# Recognizing a leucine among glutamates

A leucine lay on a strand of the target, a hydrophobic side chain with glutamates close by on either side. The target was a bacterial gamma-butyrobetaine hydroxylase-like N-terminal domain-containing protein, and its partner was an 89-residue minibinder. All structures and binding outcomes here were computed, and none was checked by experiment.

Target sequence: MAILSGSSNYQAEVVELLEPATLLIVWGDGHESLFSHRSLRESCQCASCVDEWSREPILDSANLPVDLHCTGFDLTGNYGLNLRFSDGHATGIWSFERLRASCACPECDGSNE

Starting binder: SHRNVLRMLRRMRKQARGLGRRHLQNMIRSVQRIIKKVSAKFQRKIKKARGSKRLQKRLRRKKERFIDRIVARFVAKNLKKMRRRLAAQ

The predicted pose of the binder on its target:
């Protein structure tokens, strides 16, 4: 589990894997995001999940295990996370900028959760 | 408050069996982790503000509200998920 310093809206101050299947990020501006591990897995942009040229999805989310969850993460510089998943997938990188932009809480979106 | 939420989850866990009980136990552990980690972050800010009792008091209030909000959202989401799983059986 990692605690990051920052004051901008996409600098992460706290990054925690929570059970069940939730990633918590507390941002430098005081906002918080709760991401499901499954939605993160489904949004992976690595070459195994999305065709590099066409940008079409390769991943079929119907084939993901019902109990899919994150098993760990590493910081990628100061700009993102490499997430590891229980299906063995570990090649994706989520930038904090992308994670912040994808927050679907009522304040950011008003519709998800 | 997040303290009342923990008390509620513990009562629910005492009455639950099987998958529901395990789900509640996981939620309790996660709520405790949220409290610990967010409090630690705010405590560093409070220590840096040791020259201003007004700012320290404001930070302590902000900490409590922030934890309450995160815990409420986390628990609501995961109770909804648990109910959907049980209803699908």
């Amino acid at each position: 589990m990692a605690i990051l310093s920052g004051s901008s809206n996409y600098q992460a101050e706290v990054v925690e894997l929570l059970e069940p299947a939730t990633l918590l990020i507390v941002w430098g501006d005081g906002h918080e995001s709760l991401f499901s591990h499954r939605s993160l897995r489904e949004s992976c942009q690595c070459a195994s999940c999305v065709d590099e040229w066409s940008r079409e999805p390769i991943l079929d989310s119907a084939n993901l295990p019902v109990d899919l969850h994150c098993t760990g993460f590493d910081l990628t510089g100061n700009y993102g996370l490499n997430l590891r998943f229980s299906d063995g997938h570990a090649t994706g990188i989520w930038s904090f900028e992308r994670l912040r932009a994808s927050c679907a809480c009522p304040e950011c979106d008003g519709s998800n959760e | 408050s997040h303290r009342n939420v923990l008390r509620m989850l513990r009562r629910m866990r005492k009455q639950a069996r099987g998958l529901g009980r395990r789900h509640l136990q996981n939620m309790i552990r996660s709520v405790q982790r949220i409290i610990k980690k967010v409090s630690a972050k705010f405590q560093r800010k409070i220590k840096k503000a040791r020259g201003s009792k007004r700012l320290q008091k404001r930070l302590r209030r902000k900490k409590e509200r922030f934890i309450d909000r995160i815990v409420a959202r986390f628990v609501a989401k995961n109770l909804k998920k648990m109910r959907r799983r049980l209803a699908a059986q």

Helix 2 of the binder ran past that leucine, Leu18, along the target stretch from Glu13 to Pro20. Helix 3 reached across the neighbouring strands to the target's Glu32. Each trial introduced mutations into the parent, the best design up to that point, and was compared with it.

## The two helices and the acidic strands

Trial 1 combined S30T+R73K. The binder's Ser30 had rested against target Leu18 and hydrogen-bonded to the Glu19 backbone, while its Arg73 formed a salt bridge with target Glu32. Were the binder to take on both mutations, the predicted result would be a large loss of binding. No reliable pose emerged. Threonine's extra methyl may have crowded the site, or lysine may have been a poor substitute for the longer arginine.

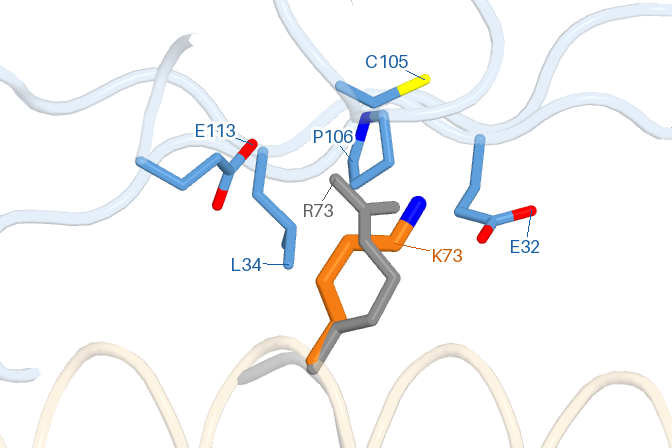
R73K laid onto the parent's pose, with the old side chain gray, the new one orange, and target residues including Glu32 and Leu34 blue. Throughout, dashed lines are the polar contacts of just the one model drawn; the description keeps to bonds found in a majority of the models.

In trial 2, N26H+R69S replaced an asparagine that touched target Glu19 and an arginine that paired with target Glu32 and Glu107. When it came to this pair, predicted binding got worse. The variant could not be placed with confidence. Loss of the salt bridges was a plausible cause, although the histidine could also have contributed.

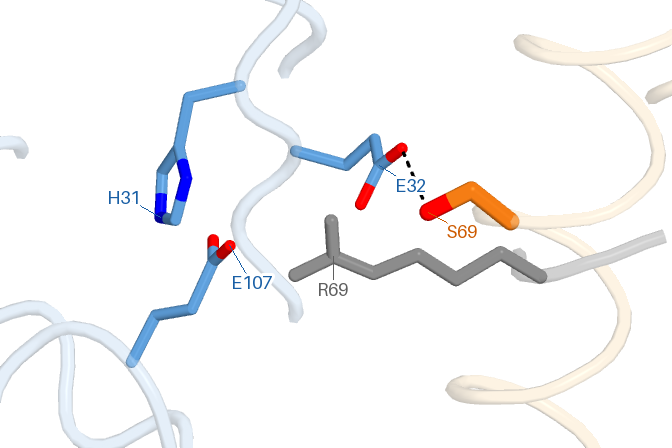
R69S beside target His31, Glu32 and Glu107.

Trial 3, K41E+R73N, changed the lysine lying against target Glu13 and the arginine bridging to target Glu32. The variant was predicted to leave the binder far less able to bind, and its position on the target was unresolved. Both mutations removed positive charge facing an acidic surface, and Glu41 probably added repulsion, but their effects could not be separated.

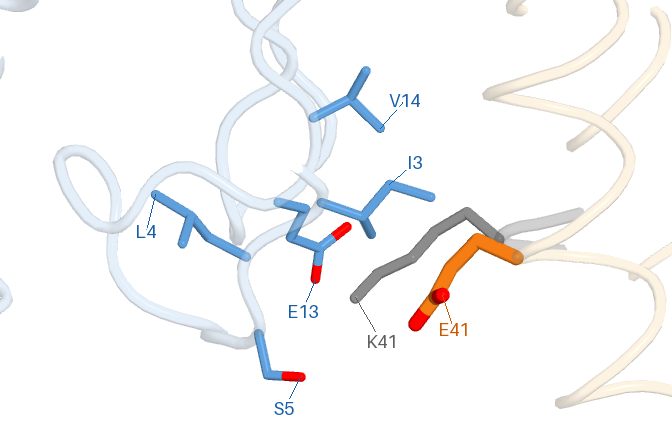
K41E laid onto the parent's pose, near target Glu13 and Val14.

Trial 4, S30K+F74V, altered binder residues that shared target Leu18; the serine also bonded to the Glu19 backbone, and the phenylalanine touched Thr22. For predicted binding, the combination was strongly detrimental. No dependable complex was obtained. Lysine may have been too large for its place, valine too small, or both.

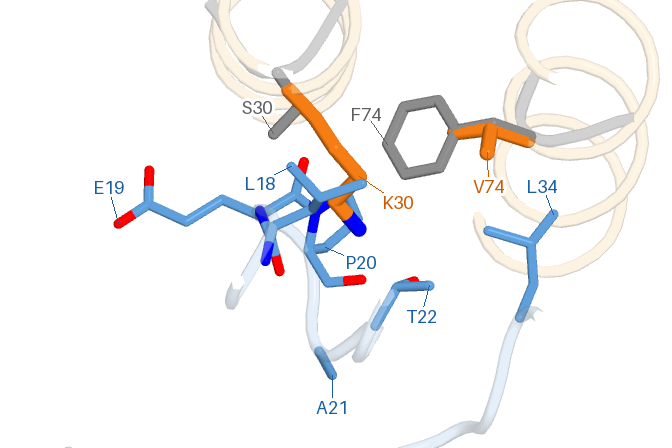
S30K+F74V laid onto the parent's pose, around target Leu18, Glu19 and Thr22.

Trial 5 made K41L alone, again replacing the lysine beside target Glu13. Were the binder to adopt it, the expected result would be a large improvement in binding. Leu41 kept the Glu13 contact and reached target Val14, while the binder's Phe66 gained contact with target His31. The lysine had formed no salt bridge, so hydrophobic packing probably made better use of this position. K41L was carried forward.

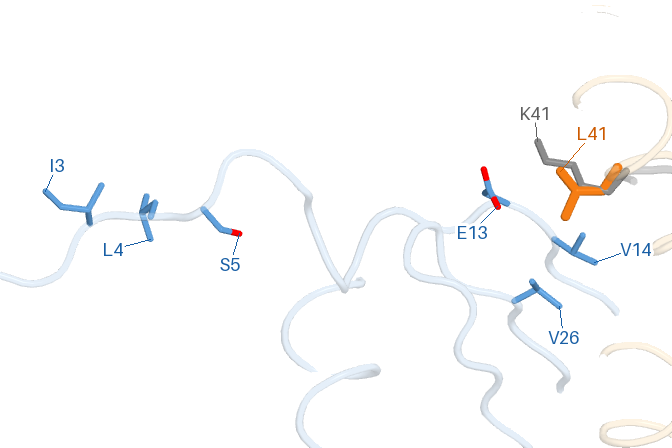
K41L with target Glu13, Val14 and Val26.

## Helix 3 across the strands

Trial 6 introduced K45Q+R69D. In the new parent, Lys45 formed a salt bridge with target Glu13, and Arg69 engaged the target's Glu32 side chain and Gly30 backbone. When it came to these mutations, computed binding got much worse. The binder found no clear seat. Neither replacement could keep its salt bridge, and an aspartate near Glu32 was likely to be repelled.

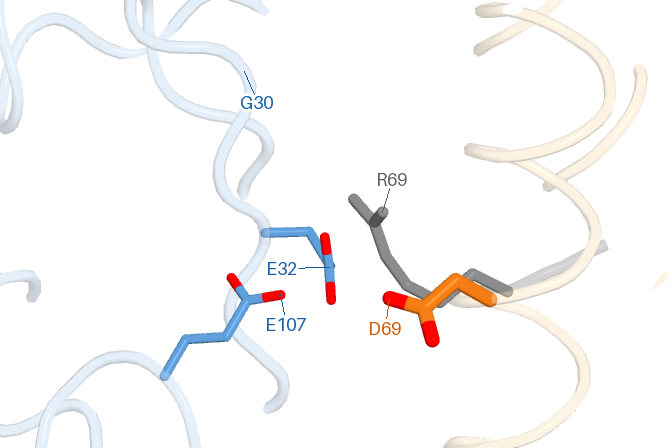
R69D near target Gly30, Glu32 and Glu107.

Trial 7, F74L, exchanged only the ring that lay on target Leu18 and Thr22. This variant was predicted to leave the binder much less able to bind. Its contacts could not be assigned reliably. Since leucine is also hydrophobic, the result suggested that the size or flat shape of the ring mattered.

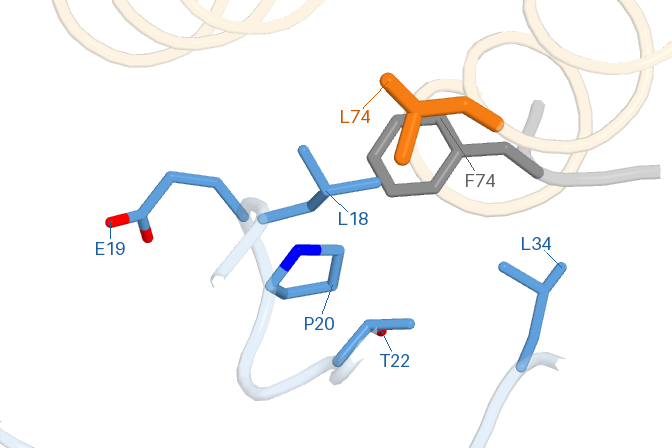
F74L with target Leu18, Thr22 and Leu34.

Trial 8, K45H+I70R, replaced the lysine paired with target Glu13 and the isoleucine resting against target Glu32. For modelled binding, the pair was severely detrimental, and no trustworthy pose resulted. An arginine near a glutamate can look attractive, but this one may have brought charge too close to the target's Leu24 and Val26. Histidine, mostly uncharged at neutral pH, may also have given up the Glu13 bridge.

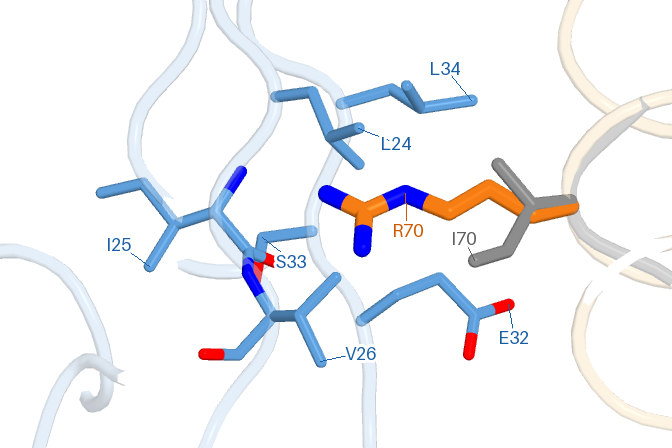
I70R laid onto the parent's pose, among target Leu24, Val26, Glu32 and Leu34.

Trial 9 made R73Y. The parent's Arg73 held target Glu32 through both a salt bridge and a backbone hydrogen bond, and lay against that residue and Leu34. Were the binder to carry tyrosine here, the predicted result would be a large loss of binding. The arrangement of the complex became uncertain. This single mutation showed that the position mattered, probably because a rigid, neutral ring could not reproduce arginine's charge and hydrogen-bond geometry.

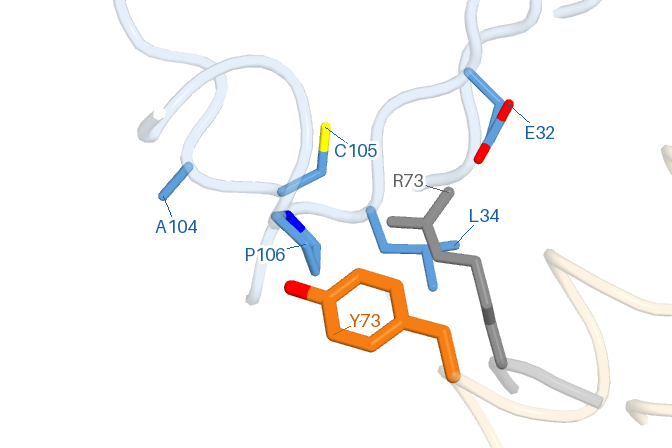
R73Y beside target Glu32, Leu34 and Cys105.

## Around the target's Leu18

Trial 10, S30V+R69N, changed the serine at target Leu18 and Glu19 together with the arginine at target Gly30 and Glu32. When it came to this combination, predicted binding fell sharply, with no convincing pose. Valine lacked the hydroxyl and asparagine lacked the charge, and either could have been responsible. Neither position had been mutated alone.

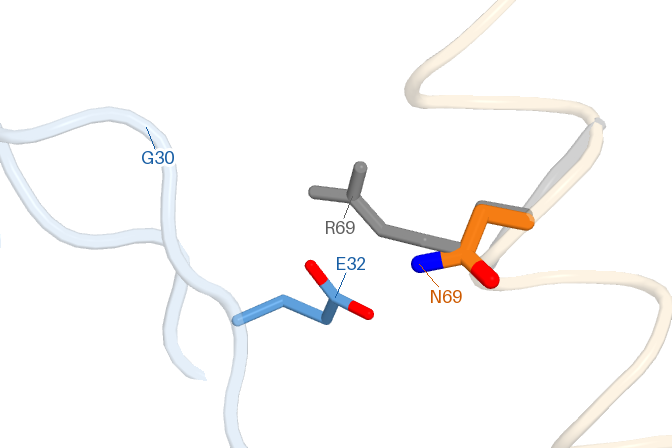
R69N laid onto the parent's pose, facing target Gly30 and Glu32.

Trial 11, I34Y, enlarged a helix 2 residue that sat against target Leu18. The variant was expected to leave the binder far less able to bind. No well-defined interface was recovered. The space between helix and strand probably suited a compact aliphatic group better than a long ring with a polar tip.

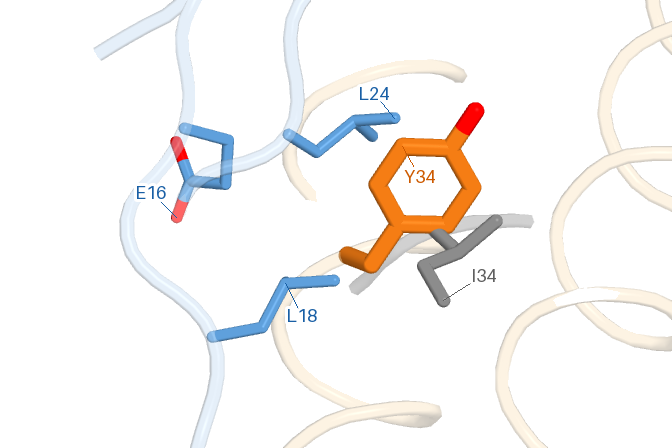
I34Y near target Glu16, Leu18 and Leu24.

Trial 12 combined R33Y+N78V. The parent's Arg33 lay across target Glu16 and Leu18, forming a salt bridge with the former, and its Asn78 touched target Pro20. For predicted binding, the pair was strongly detrimental. Both new residues kept their packing partners, but Tyr33 offered Glu16 a hydrogen bond in place of the salt bridge. Binder Lys77 gained packing against target Leu34, while binder Phe66 lost His31. Weaker charge pairing was a possible cause, though these modest shifts did not fully explain so large a loss.

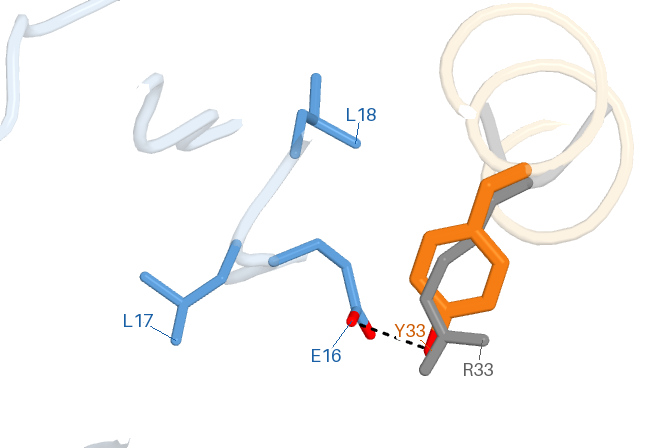
R33Y along target Glu16, Leu17 and Leu18.

Trial 13, F74Y, added a hydroxyl to the ring covering target Leu18 and Thr22. Were the binder to take it on, the computed result would be essentially no change in binding. Tyr74 stayed on Leu18 and hydrogen-bonded to the target's Glu19 backbone, but lost Thr22, and binder Phe66 again lost His31. The gain may have offset the losses. The parent kept Phe74.

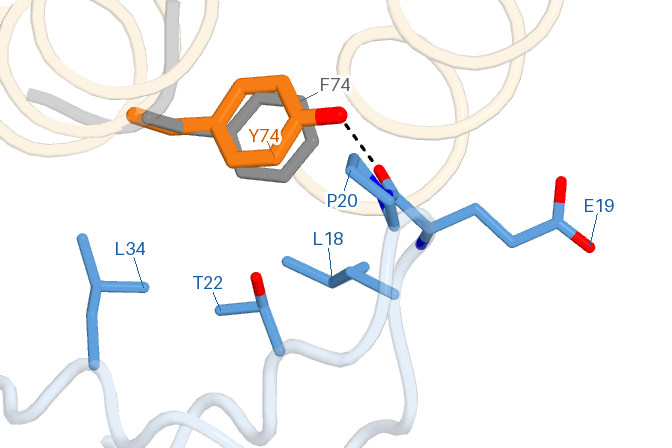
F74Y with target Leu18, Glu19 and Thr22.

## The Pro20 loop and its neighbours

Trial 14 introduced N26Q+K77M. The binder's Asn26 touched target Glu19, and its Lys77 only grazed target Leu34 and Ser36. When it came to this pair, predicted binding got better. Gln26 reached target Pro20 as well as Glu19, and Met77 settled against target Thr22 and Ser36. Binder Ile70 also gained contact with target Leu24, and binder Asn78 hydrogen-bonded to Thr22. Closer packing around the loop probably helped, although neither mutation could be credited alone. Both joined K41L in the parent.

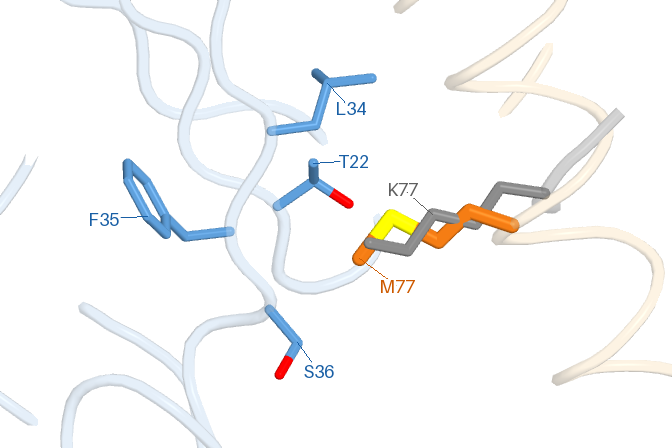
K77M beside target Thr22, Leu34 and Ser36.

Trial 15, H23I, replaced a histidine that leaned on target Pro20. The variant was predicted to leave the binder about as able to bind as before. Ile23 made only glancing contact with the proline, suggesting that close packing from this position contributed little. His23 was retained.

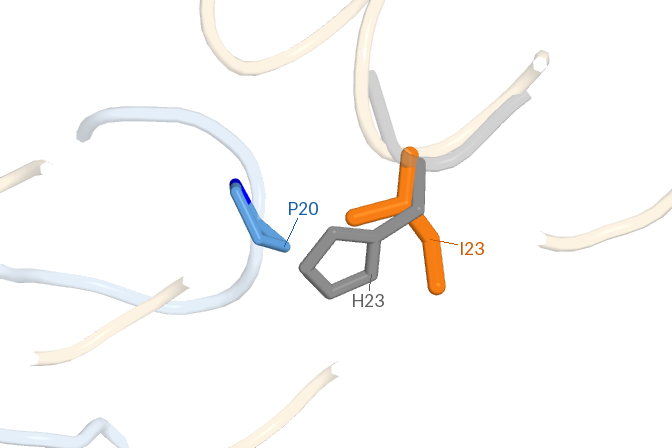
H23I next to target Pro20.

Trial 16, R29E+F74M, changed an arginine salt-bridged to target Glu19 and the ring on target Leu18 and Thr22. For modelled binding, the combination was highly detrimental, and the pose was left in doubt. The reversed charge probably repelled Glu19, while methionine, like leucine, may have been unable to stand in for an aromatic ring. The parent was kept.

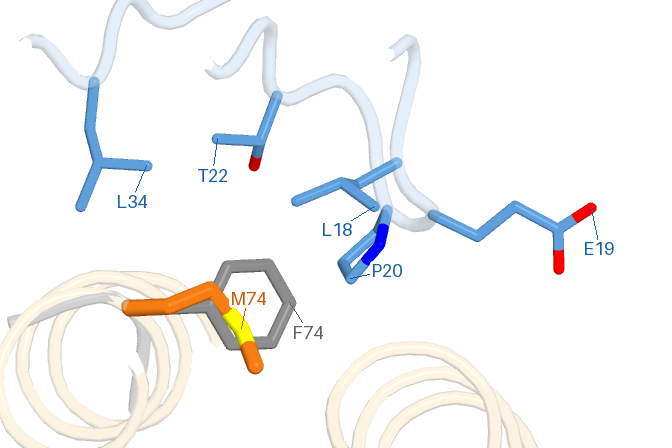
F74M laid onto the parent's pose, near target Leu18, Glu19 and Thr22.

## The whole interface

The best design carried N26Q+K41L+K77M. Its interface was modelled with confidence, and its predicted binding was far better than that of the starting binder.

Final binder: SHRNVLRMLRRMRKQARGLGRRHLQQMIRSVQRIIKKVSALFQRKIKKARGSKRLQKRLRRKKERFIDRIVARFVAMNLKKMRRRLAAQ

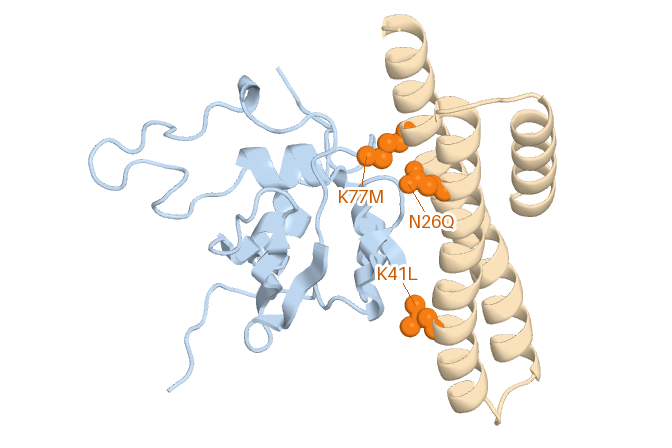
The final complex, with the target pale blue, the binder pale orange, and the side chains changed by N26Q+K41L+K77M as orange spheres.

The predictions favored a closely fitted hydrophobic centre on target Leu18, with a compact isoleucine at binder position 34 and an aromatic ring, phenylalanine or tyrosine, at 74. They favored extending that packing with leucine at 41, toward target Val14, and with glutamine at 26 and methionine at 77, taken together, around target Pro20 and Thr22. A small hydrogen-bonding serine seemed to suit position 30, although that evidence came only from paired mutations. Position 23 accepted either histidine or isoleucine.

Around this centre, the predictions favored positive side chains that formed salt bridges with the target's glutamates. The clearest case was binder Arg73 at target Glu32; paired mutations suggested similar roles for binder Arg29, Arg33, Lys45 and Arg69, while Lys37 went untested. The changes to avoid were removing or reversing those bridging charges, giving up the ring at 74, placing tyrosine at 34 and, less certainly, putting a long charged side chain at 70.